This site on a Ferrimonas protein of the polyketide cyclase / dehydrase and lipid transport family posed a mixed chemical problem. A binder had to cover exposed hydrophobic side chains on a helix and a neighbouring loop, while accommodating the lysines and arginines around them. All structures and binding effects described here were computed, not measured.

Target sequence: MKLAMTHLYSCTTAELFRFFSEPDLITQKYSDIDCDNVRVTALTPDDGGLKLSTKREVESNVPAVLKRLLGARNVAKQAEEWRFDGDHYRCQMTVELVGVPIKITGTQHFAPTDSGCANYVELQLKSALPFIGNKLTRFVCDEIERMANSERDYLQQQQLTRETA

Starting minibinder, 83 residues: NSNDAEDELGRHLGIAIKLMKKIRQGKLTPKEREMAIKAFEELIDALEKHLEKAEEEGDEEEAAEVRRGLRFYRRILRKLRAQ

Folding the sequences together gives this model.
């Protein structure tokens, strides 16, 4: 299953990247979109990039058929590898839902636009389990999209509060 | 009703998925193998009932997904019984 999103912002790509690379901003961002126990577990600069790992807890209203695969509360571990290319930022990422038989991989691409920047997000979700794997990937995909849109709304709000300060 | 049936199906799936991890690792004792056979028999029975419901409701997409699931889980059960 594939998911693609385009999120638009009025800031520069560098300003946007602060919310994806600075531990305090990362932690605040996830906390404000209803994640619990948010931690930056690794942060390693390298030549022309950044490796980043985070851990957080997410609550979901899980359908009955999925309740033994997904808890009401799940631990998400996210590993990101960022590369810098001028004013473009590119990410390869994986998301692990601990104890859940789903593979989640994706990319993010920050690109400048005429009025600010865009984040182009692509995700691929796979489960090897016939029947229930399709239901699992569909539900998780919908939850990721909802959370990603909440992240966009939060980040857009940060632009507005900066303008009024 | 359909929520109760989905709860029961989800329970059988959860048990079977945990057992599949041990089956793939090749670490089943004879007692665990007997428990696994029974768990997959119960899952297959629950999936067969779910297939009948999907067919009665004309939900062809759901029925096709259940048939794919049944082929997979029946193959696992045959392997367990052959040991």
């Amino acid at each position: 299953m594939k998911l693609a999103m385009t999120h638009l912002y009025s800031c520069t790509t560098a300003e946007l990247f602060r919310f994806f690379s600075e531990p305090d901003l990362i932690t605040q961002k996830y906390s404000d979109i209803d994640c619990d126990n948010v931690r930056v577990t690794a942060l390693t600069p390298d030549d022309g990039g950044l490796k980043l790992s985070t851990k957080r807890e997410v609550e979901s209203n899980v359908p009955a058929v999925l309740k033994r695969l997904l808890g009401a509360r799940n631990v998400a571990k996210q590993a990101e590898e960022w590369r810098f290319d001028g004013d473009h930022y590119r990410c390869q990422m994986t998301v692990e839902l601990v104890g859940v038989p789903i593979k989640i991989t994706g990319t993010q691409h920050f690109a400048p636009t005429d009025s600010g920047c865009a984040n182009y997000v692509e995700l691929q979700l796979k489960s090897a389990l016939p029947f229930i794997g399709n239901k699992l990937t569909r539900f998780v995909c919908d939850e990721i999209e909802r959370m990603a849109n909440s992240e966009r709304d939060y980040l857009q709000q940060q632009q507005l509060t900066r303008e009024t300060a | 009703n359909s929520n109760d049936a989905e709860d029961e199906l989800g329970r059988h799936l959860g048990i079977a998925i945990k057992l599949m991890k041990k089956i793939r690792q090749g670490k089943l004792t004879p007692k665990e193998r007997e428990m696994a056979i029974k768990a997959f028999e119960e899952l297959i029975d629950a999936l067969e009932k779910h297939l009948e419901k999907a067919e009665e409701e004309g939900d062809e997409e759901e029925a096709a997904e259940v048939r794919r699931g049944l082929r997979f889980y029946r193959r696992i059960l045959r392997k367990l019984r052959a040991q």

In the starting model, binder helix 1 laid L9, L13, I17 and M20 across target V65, L69, L129, F131 and I132. Binder helices 2 and 3 also gathered around target F131, and helix 3 supplied glutamates that paired with target K135 and R138. Below, target residues are always labelled as such, and all others belong to the binder.

## Mutant 1: E6D

Against the starting design, E6D was predicted to be equivalent. Glutamate and the shorter aspartate both only grazed target A64 and V65 from helix 1, so neither charge nor contact really changed. E6 stayed.

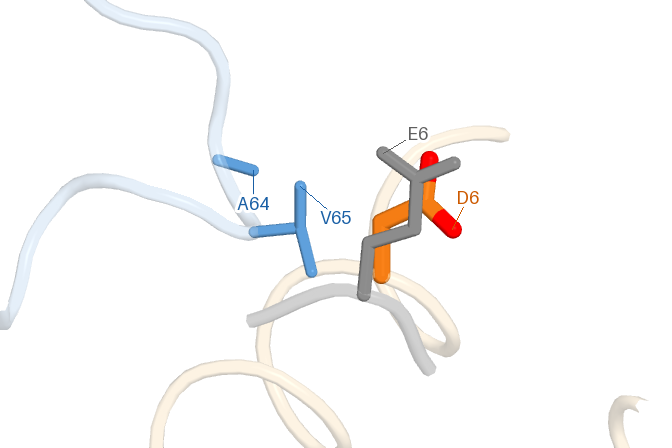
E6D beside target A64 and V65, with the old side chain in gray, the new one in orange and target residues in blue. Here and below, any dashes link polar atoms that lie close in one sampled model; some don't hold up in repeat predictions, and the text doesn't count them.

## Mutant 2: I17V

The I17V mutant looked like a better binder than the start in the prediction. Valine, one carbon smaller, kept the packing against target L69 and L129, and F72 on helix 3 gained contact with target L129. The trim may have let the helices settle around that leucine. This became the best design so far.

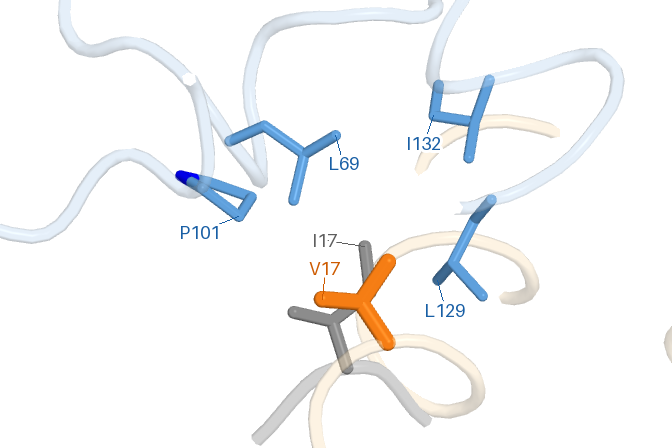
I17V among target L69, P101, L129 and I132.

## Mutant 3: E6M+V17Y+E62L+E65H

With E6M+V17Y+E62L+E65H, computed binding came out far weaker than for the best design so far, and no reliable pose emerged. The mutations removed the acids that paired with target K135 and R138, put a large ring where V17 had packed, and replaced the peripheral E6. Lost charge pairing and crowding were both plausible causes, and the set was dropped.

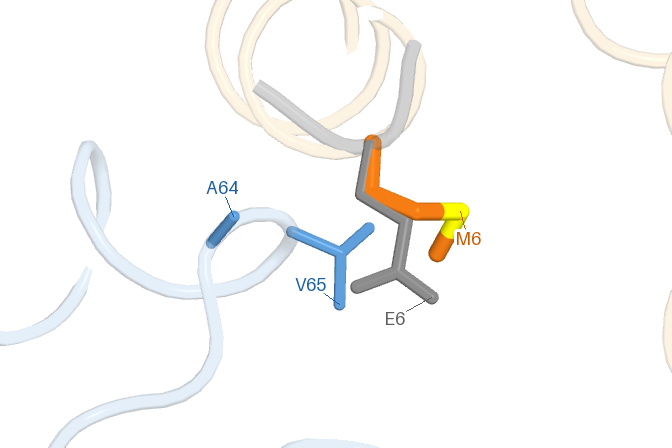
E6M near target A64 and V65, with the mutant laid onto the earlier pose.

## Mutant 4: Y73D

The Y73D mutant lost much of its predicted affinity and was discarded. From helix 3, Y73 had hydrogen-bonded to the backbone of target P130, whereas the mutant could not be placed with confidence. Aspartate is much shorter and cannot donate that kind of bond when ionized, and its charge probably suited the hydrophobic loop poorly.

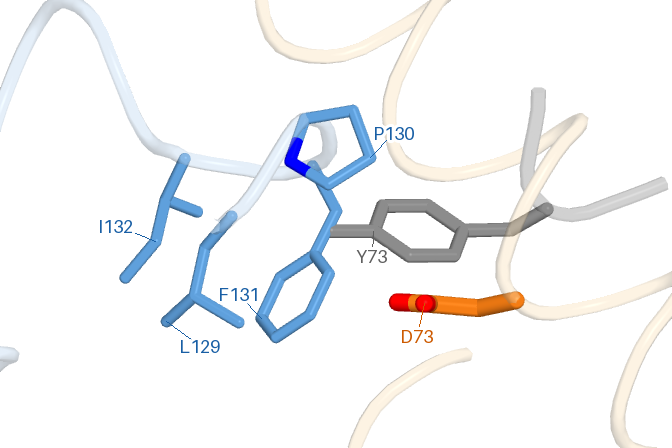
Y73D beside target L129, P130, F131 and I132.

## Mutant 5: E6R

Compared with the best design so far, E6R was predicted to be far worse, and E6 stayed. Its slight contact with target A64 and V65 did not explain so large a drop, and the mutant gave no dependable pose. Reversing the charge near target K67 and R68 may have introduced repulsion.

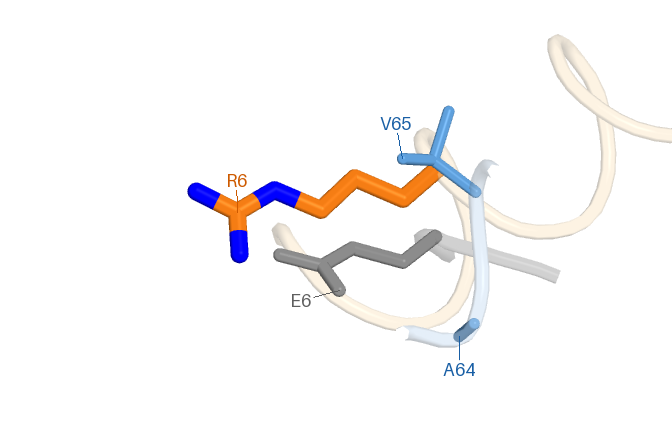
E6R next to target A64 and V65.

## Mutant 6: V17F

The V17F mutant looked like a worse binder when modelled. Valine had fitted against target L69 and L129, but with phenylalanine the binding mode became uncertain. Since valine had also beaten isoleucine, limited room seemed the likeliest reason. V17 was kept.

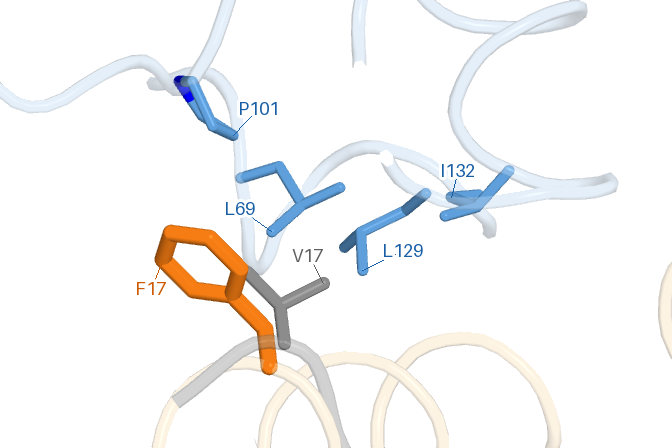
V17F among target L69, P101, L129 and I132.

## Mutant 7: D7N+L9Y+R11F+R24M

With D7N+L9Y+R11F+R24M, all on helix 1, predicted binding came out far weaker. Previously, D7 had formed a salt bridge with target R68, R11 had lain against that same arginine, L9 had packed against target V65 and F131, and R24 had brushed target A128 and L129. The mutant had no convincing pose and was dropped. Losing the charge pair or forcing tyrosine into a leucine's space could each have hurt.

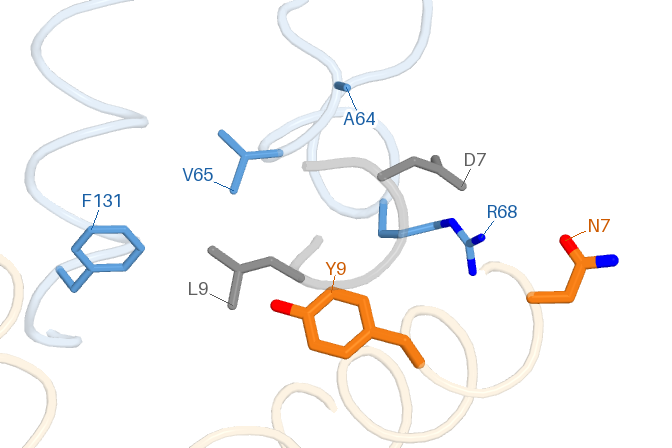
L9Y and D7N overlaid on the earlier pose, with target A64, V65, R68 and F131.

## Mutant 8: L13M

The L13M mutant gained predicted affinity. Leucine in the middle of helix 1 had contacted target F131 and I132, and methionine held both while also reaching target V65. Nearby, V17 picked up target P101 and I132, and Y73 also met target I132. The unbranched, flexible side chain probably followed this uneven surface more closely. M13 joined V17 in the best design so far.

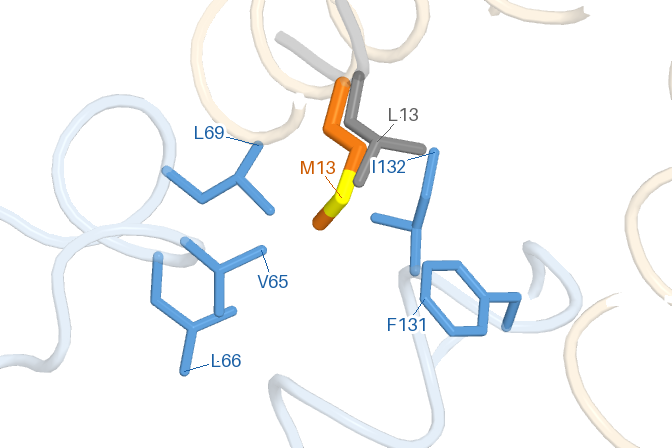
L13M among target V65, L66, L69, F131 and I132.

## Mutant 9: L9Y+G10Q+G14Y+F72A

Set against the best design so far, L9Y+G10Q+G14Y+F72A was computed to be far worse and was rejected. G10 had skimmed target V65 and R68, and G14 target R68 and L69, so side chains there may have held helix 1 away from the target helix. However, L9 also grew, and F72A removed a ring that had rested on target L129 and P130. No trustworthy pose was available to help separate these effects.

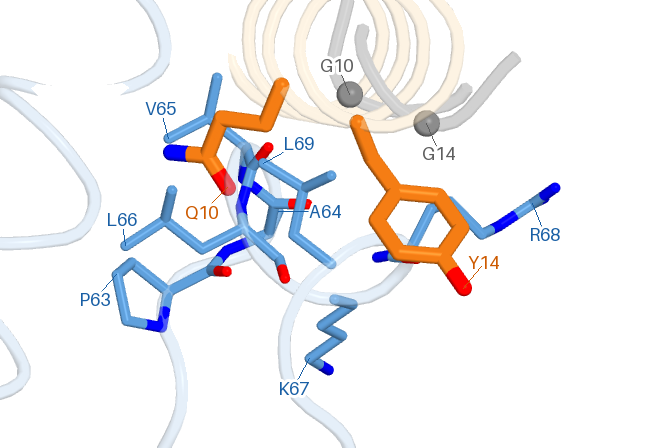
G14Y and G10Q laid onto the earlier pose, along target P63 through L69.

## Mutant 10: G10D+G14H+A16E+E62R

The G10D+G14H+A16E+E62R mutant looked like a far worse binder in the calculation, with no well-defined pose, and was set aside. Both glycines again acquired side chains, and an acid replaced A16, which had lightly touched target I132. E62R also put a positive charge on the former partner of target K135. Crowding, buried charge and repulsion were all possible.

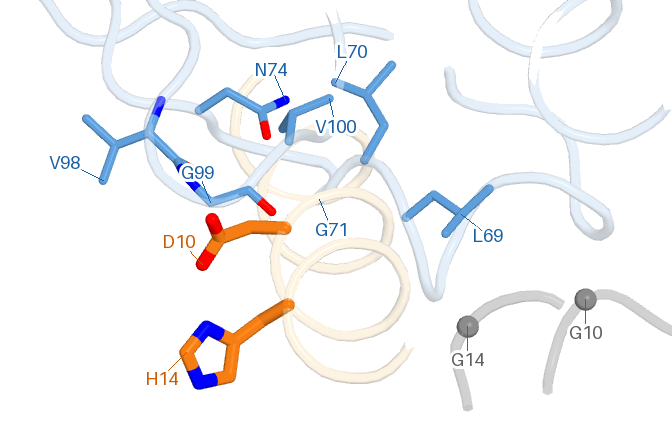
G10D and G14H overlaid on the earlier pose, with target residues including L69, L70, V98 and V100.

## Mutant 11: E62D

With E62D, modelled binding came out weaker. The salt bridge from helix 3 to target K135 survived, but V17 lost target P101 and I132, and Y73 lost target I132. Perhaps the shorter acid kept its partner at the expense of packing elsewhere. The mutant was not adopted.

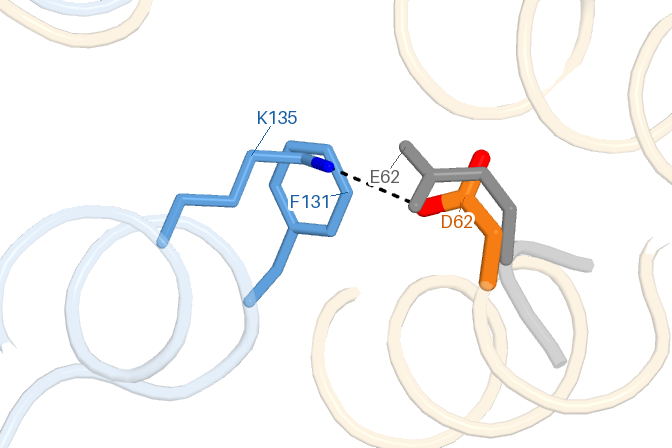
E62D beside target F131 and K135.

## Mutant 12: E6A+V17T+E61L+V66S

The E6A+V17T+E61L+V66S mutant lost predicted affinity and was dropped. A6 grazed the target much as E6 had, while T17 kept target L69 and L129 but let go of target P101 and I132. On helix 3, L61 gave up a salt bridge to target R138, and S66 hardly reached target F131. M13, F72 and Y73 lost packing too. Hydroxyls probably suited these greasy spots poorly, though the missing salt bridge could also have mattered.

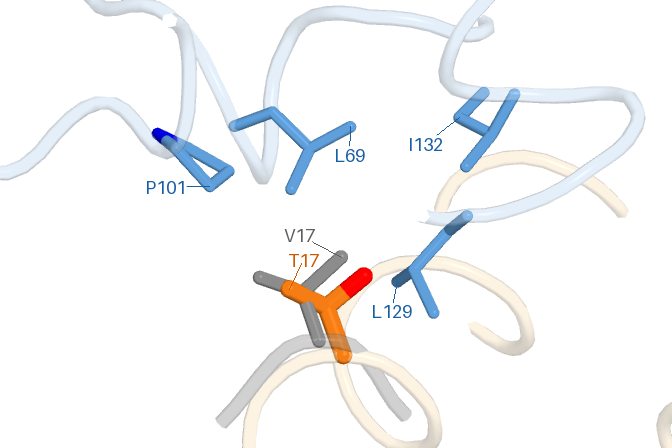
V17T among target L69, P101, L129 and I132.

## Mutant 13: D7L+E61Q+E62D+V66A

Relative to the best design so far, D7L+E61Q+E62D+V66A was predicted to be better, and all four mutations were carried forward. L7 packed against target A64, which aspartate had only brushed, and E6 settled onto target V65. Q61 lost the salt bridge to target R138, D62 still paired with target K135, and A66 still met target F131.

Better packing at the start of helix 1 and less bulk on helix 3 may have helped, but no single mutation could be credited. E62D had been unfavorable alone, so its cost was either outweighed or altered here.

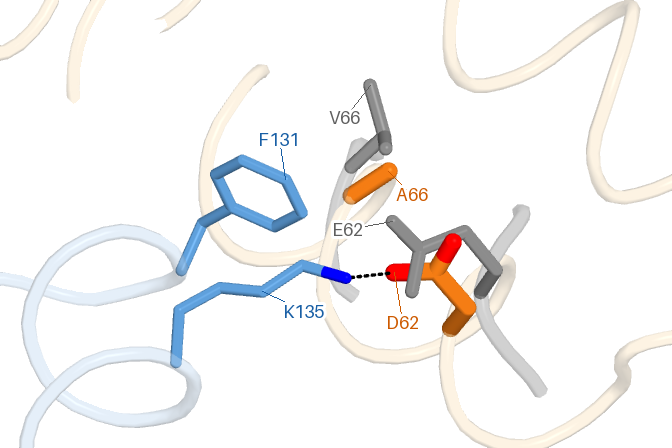
E62D and V66A beside target F131 and K135.

## Mutant 14: L7F

The L7F mutant looked like neither a better nor a worse binder in the prediction. The ring traded leucine's packing against target A64 for glancing contacts with target A64, K67 and R68, and Y73 lost target I132. This edge position apparently tolerated bulk without rewarding it, so L7 stayed.

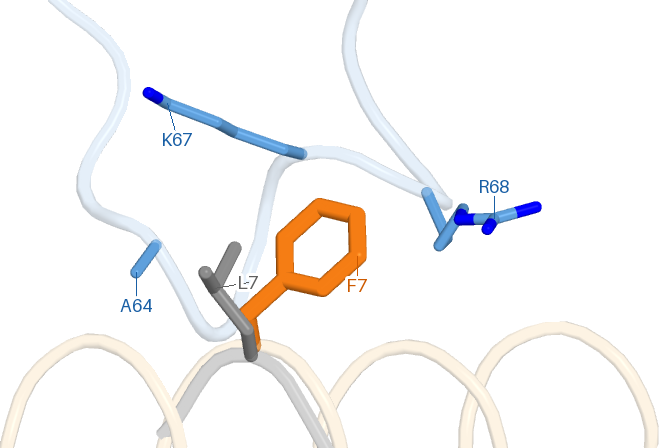
L7F near target A64, K67 and R68.

## Mutant 15: L43F

With L43F, computed binding came out stronger. Leucine on helix 2 had made no consistent contact with the target, whereas phenylalanine reached target I132. The ring plausibly filled spare hydrophobic space, more than offsetting the loss of contact between F72 and target L129. F43 entered the best design so far.

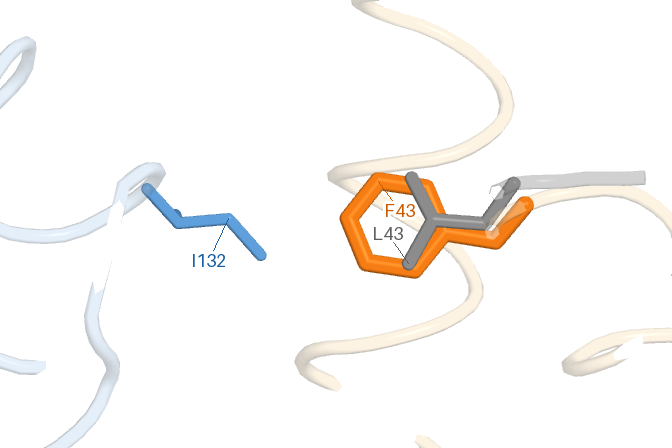
L43F next to target I132.

## Mutant 16: F72V

The F72V mutant lost modelled affinity. Both side chains packed against target P130, so the contacts alone did not explain the result. A flat aromatic face generally covers a proline ring better than valine can, which may have been the difference. F72 was retained.

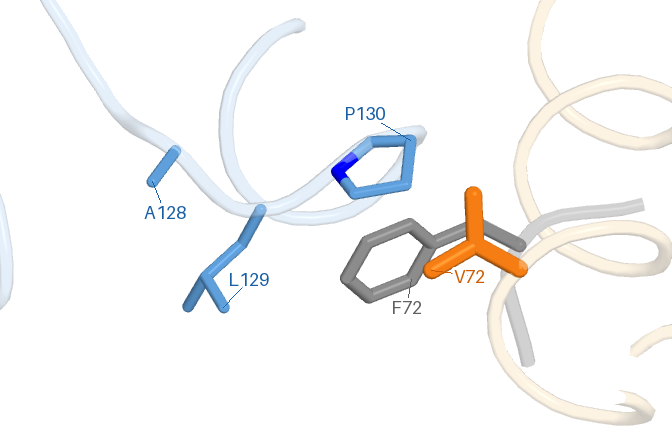
F72V beside target A128, L129 and P130.

## Mutant 17: A66V

Against the best design so far, A66V was predicted to be far worse, and A66 stayed. Alanine had sat against target F131, but valine only grazed target I132 in a shifted pose. E6 and L9 lost target V65, and L7 lost target A64. Instead, E6 paired with target K135, M13 met target L136, and I15 met target V62.

Valine had packed here in earlier designs, so it was not inherently too large. The intervening mutations had probably produced a fit that no longer left room for it.

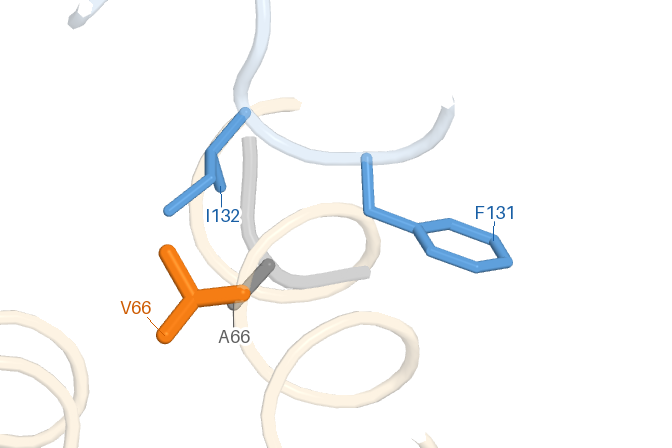
A66V near target F131 and I132.

## Mutant 18: L9K+F43W+A66V+R68E

The L9K+F43W+A66V+R68E mutant looked like a far worse binder when modelled, lacked a credible pose and was rejected. It put a charge where L9 had covered target V65 and F131, enlarged the ring facing target I132, and reversed the charge of binder R68, which had brushed target P130. A66V had already been very damaging alone, so the other three could not be judged.

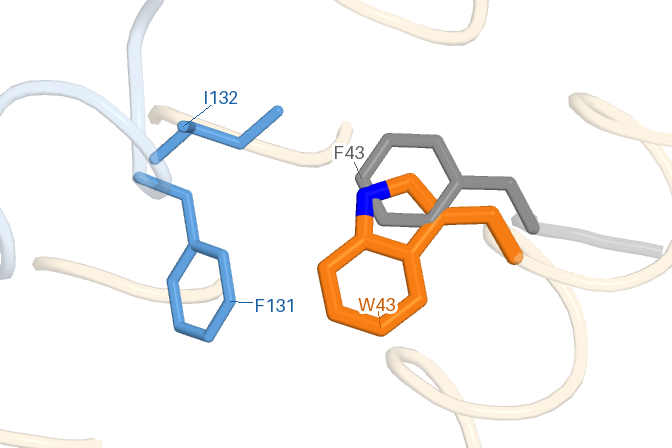
F43W laid onto the earlier pose, beside target F131 and I132.

## What this target wants

The best design overall was mutant 15, which carried D7L+L13M+I17V+L43F+E61Q+E62D+V66A. It was predicted to bind far better than the start, with a confidently modelled interface.

Final sequence: NSNDAELELGRHMGIAVKLMKKIRQGKLTPKEREMAIKAFEEFIDALEKHLEKAEEEGDEQDAAEARRGLRFYRRILRKLRAQ

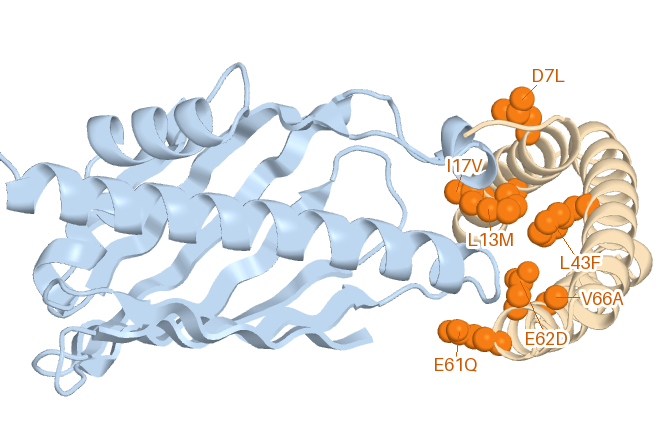
The whole final complex, with the target in pale blue, the binder in pale orange and side chains that differ from the start as orange spheres.

The predictions favored a close hydrophobic fit around target F131 and I132, built from L9, M13, F43, L47, H50 and A66, with V17 and M20 covering target L129. Size preferences were local: flexible methionine at binder position 13, compact valine at 17, a phenyl ring at 43 and, in the final context, alanine at 66. At target P130 they favored aromatics, with F72 for packing and Y73 for the backbone hydrogen bond. At the rim, the acids D62 and E65 met target K135 and R138, and either leucine or phenylalanine served at binder position 7.

The predictions argued against arginine at binder position 6, a large ring at 17 and replacing the aromatics at 72 or 73 with small residues. With less certainty, because those mutations came in groups, they also favored keeping G10 and G14 and keeping polar side chains out of the hydrophobic centre.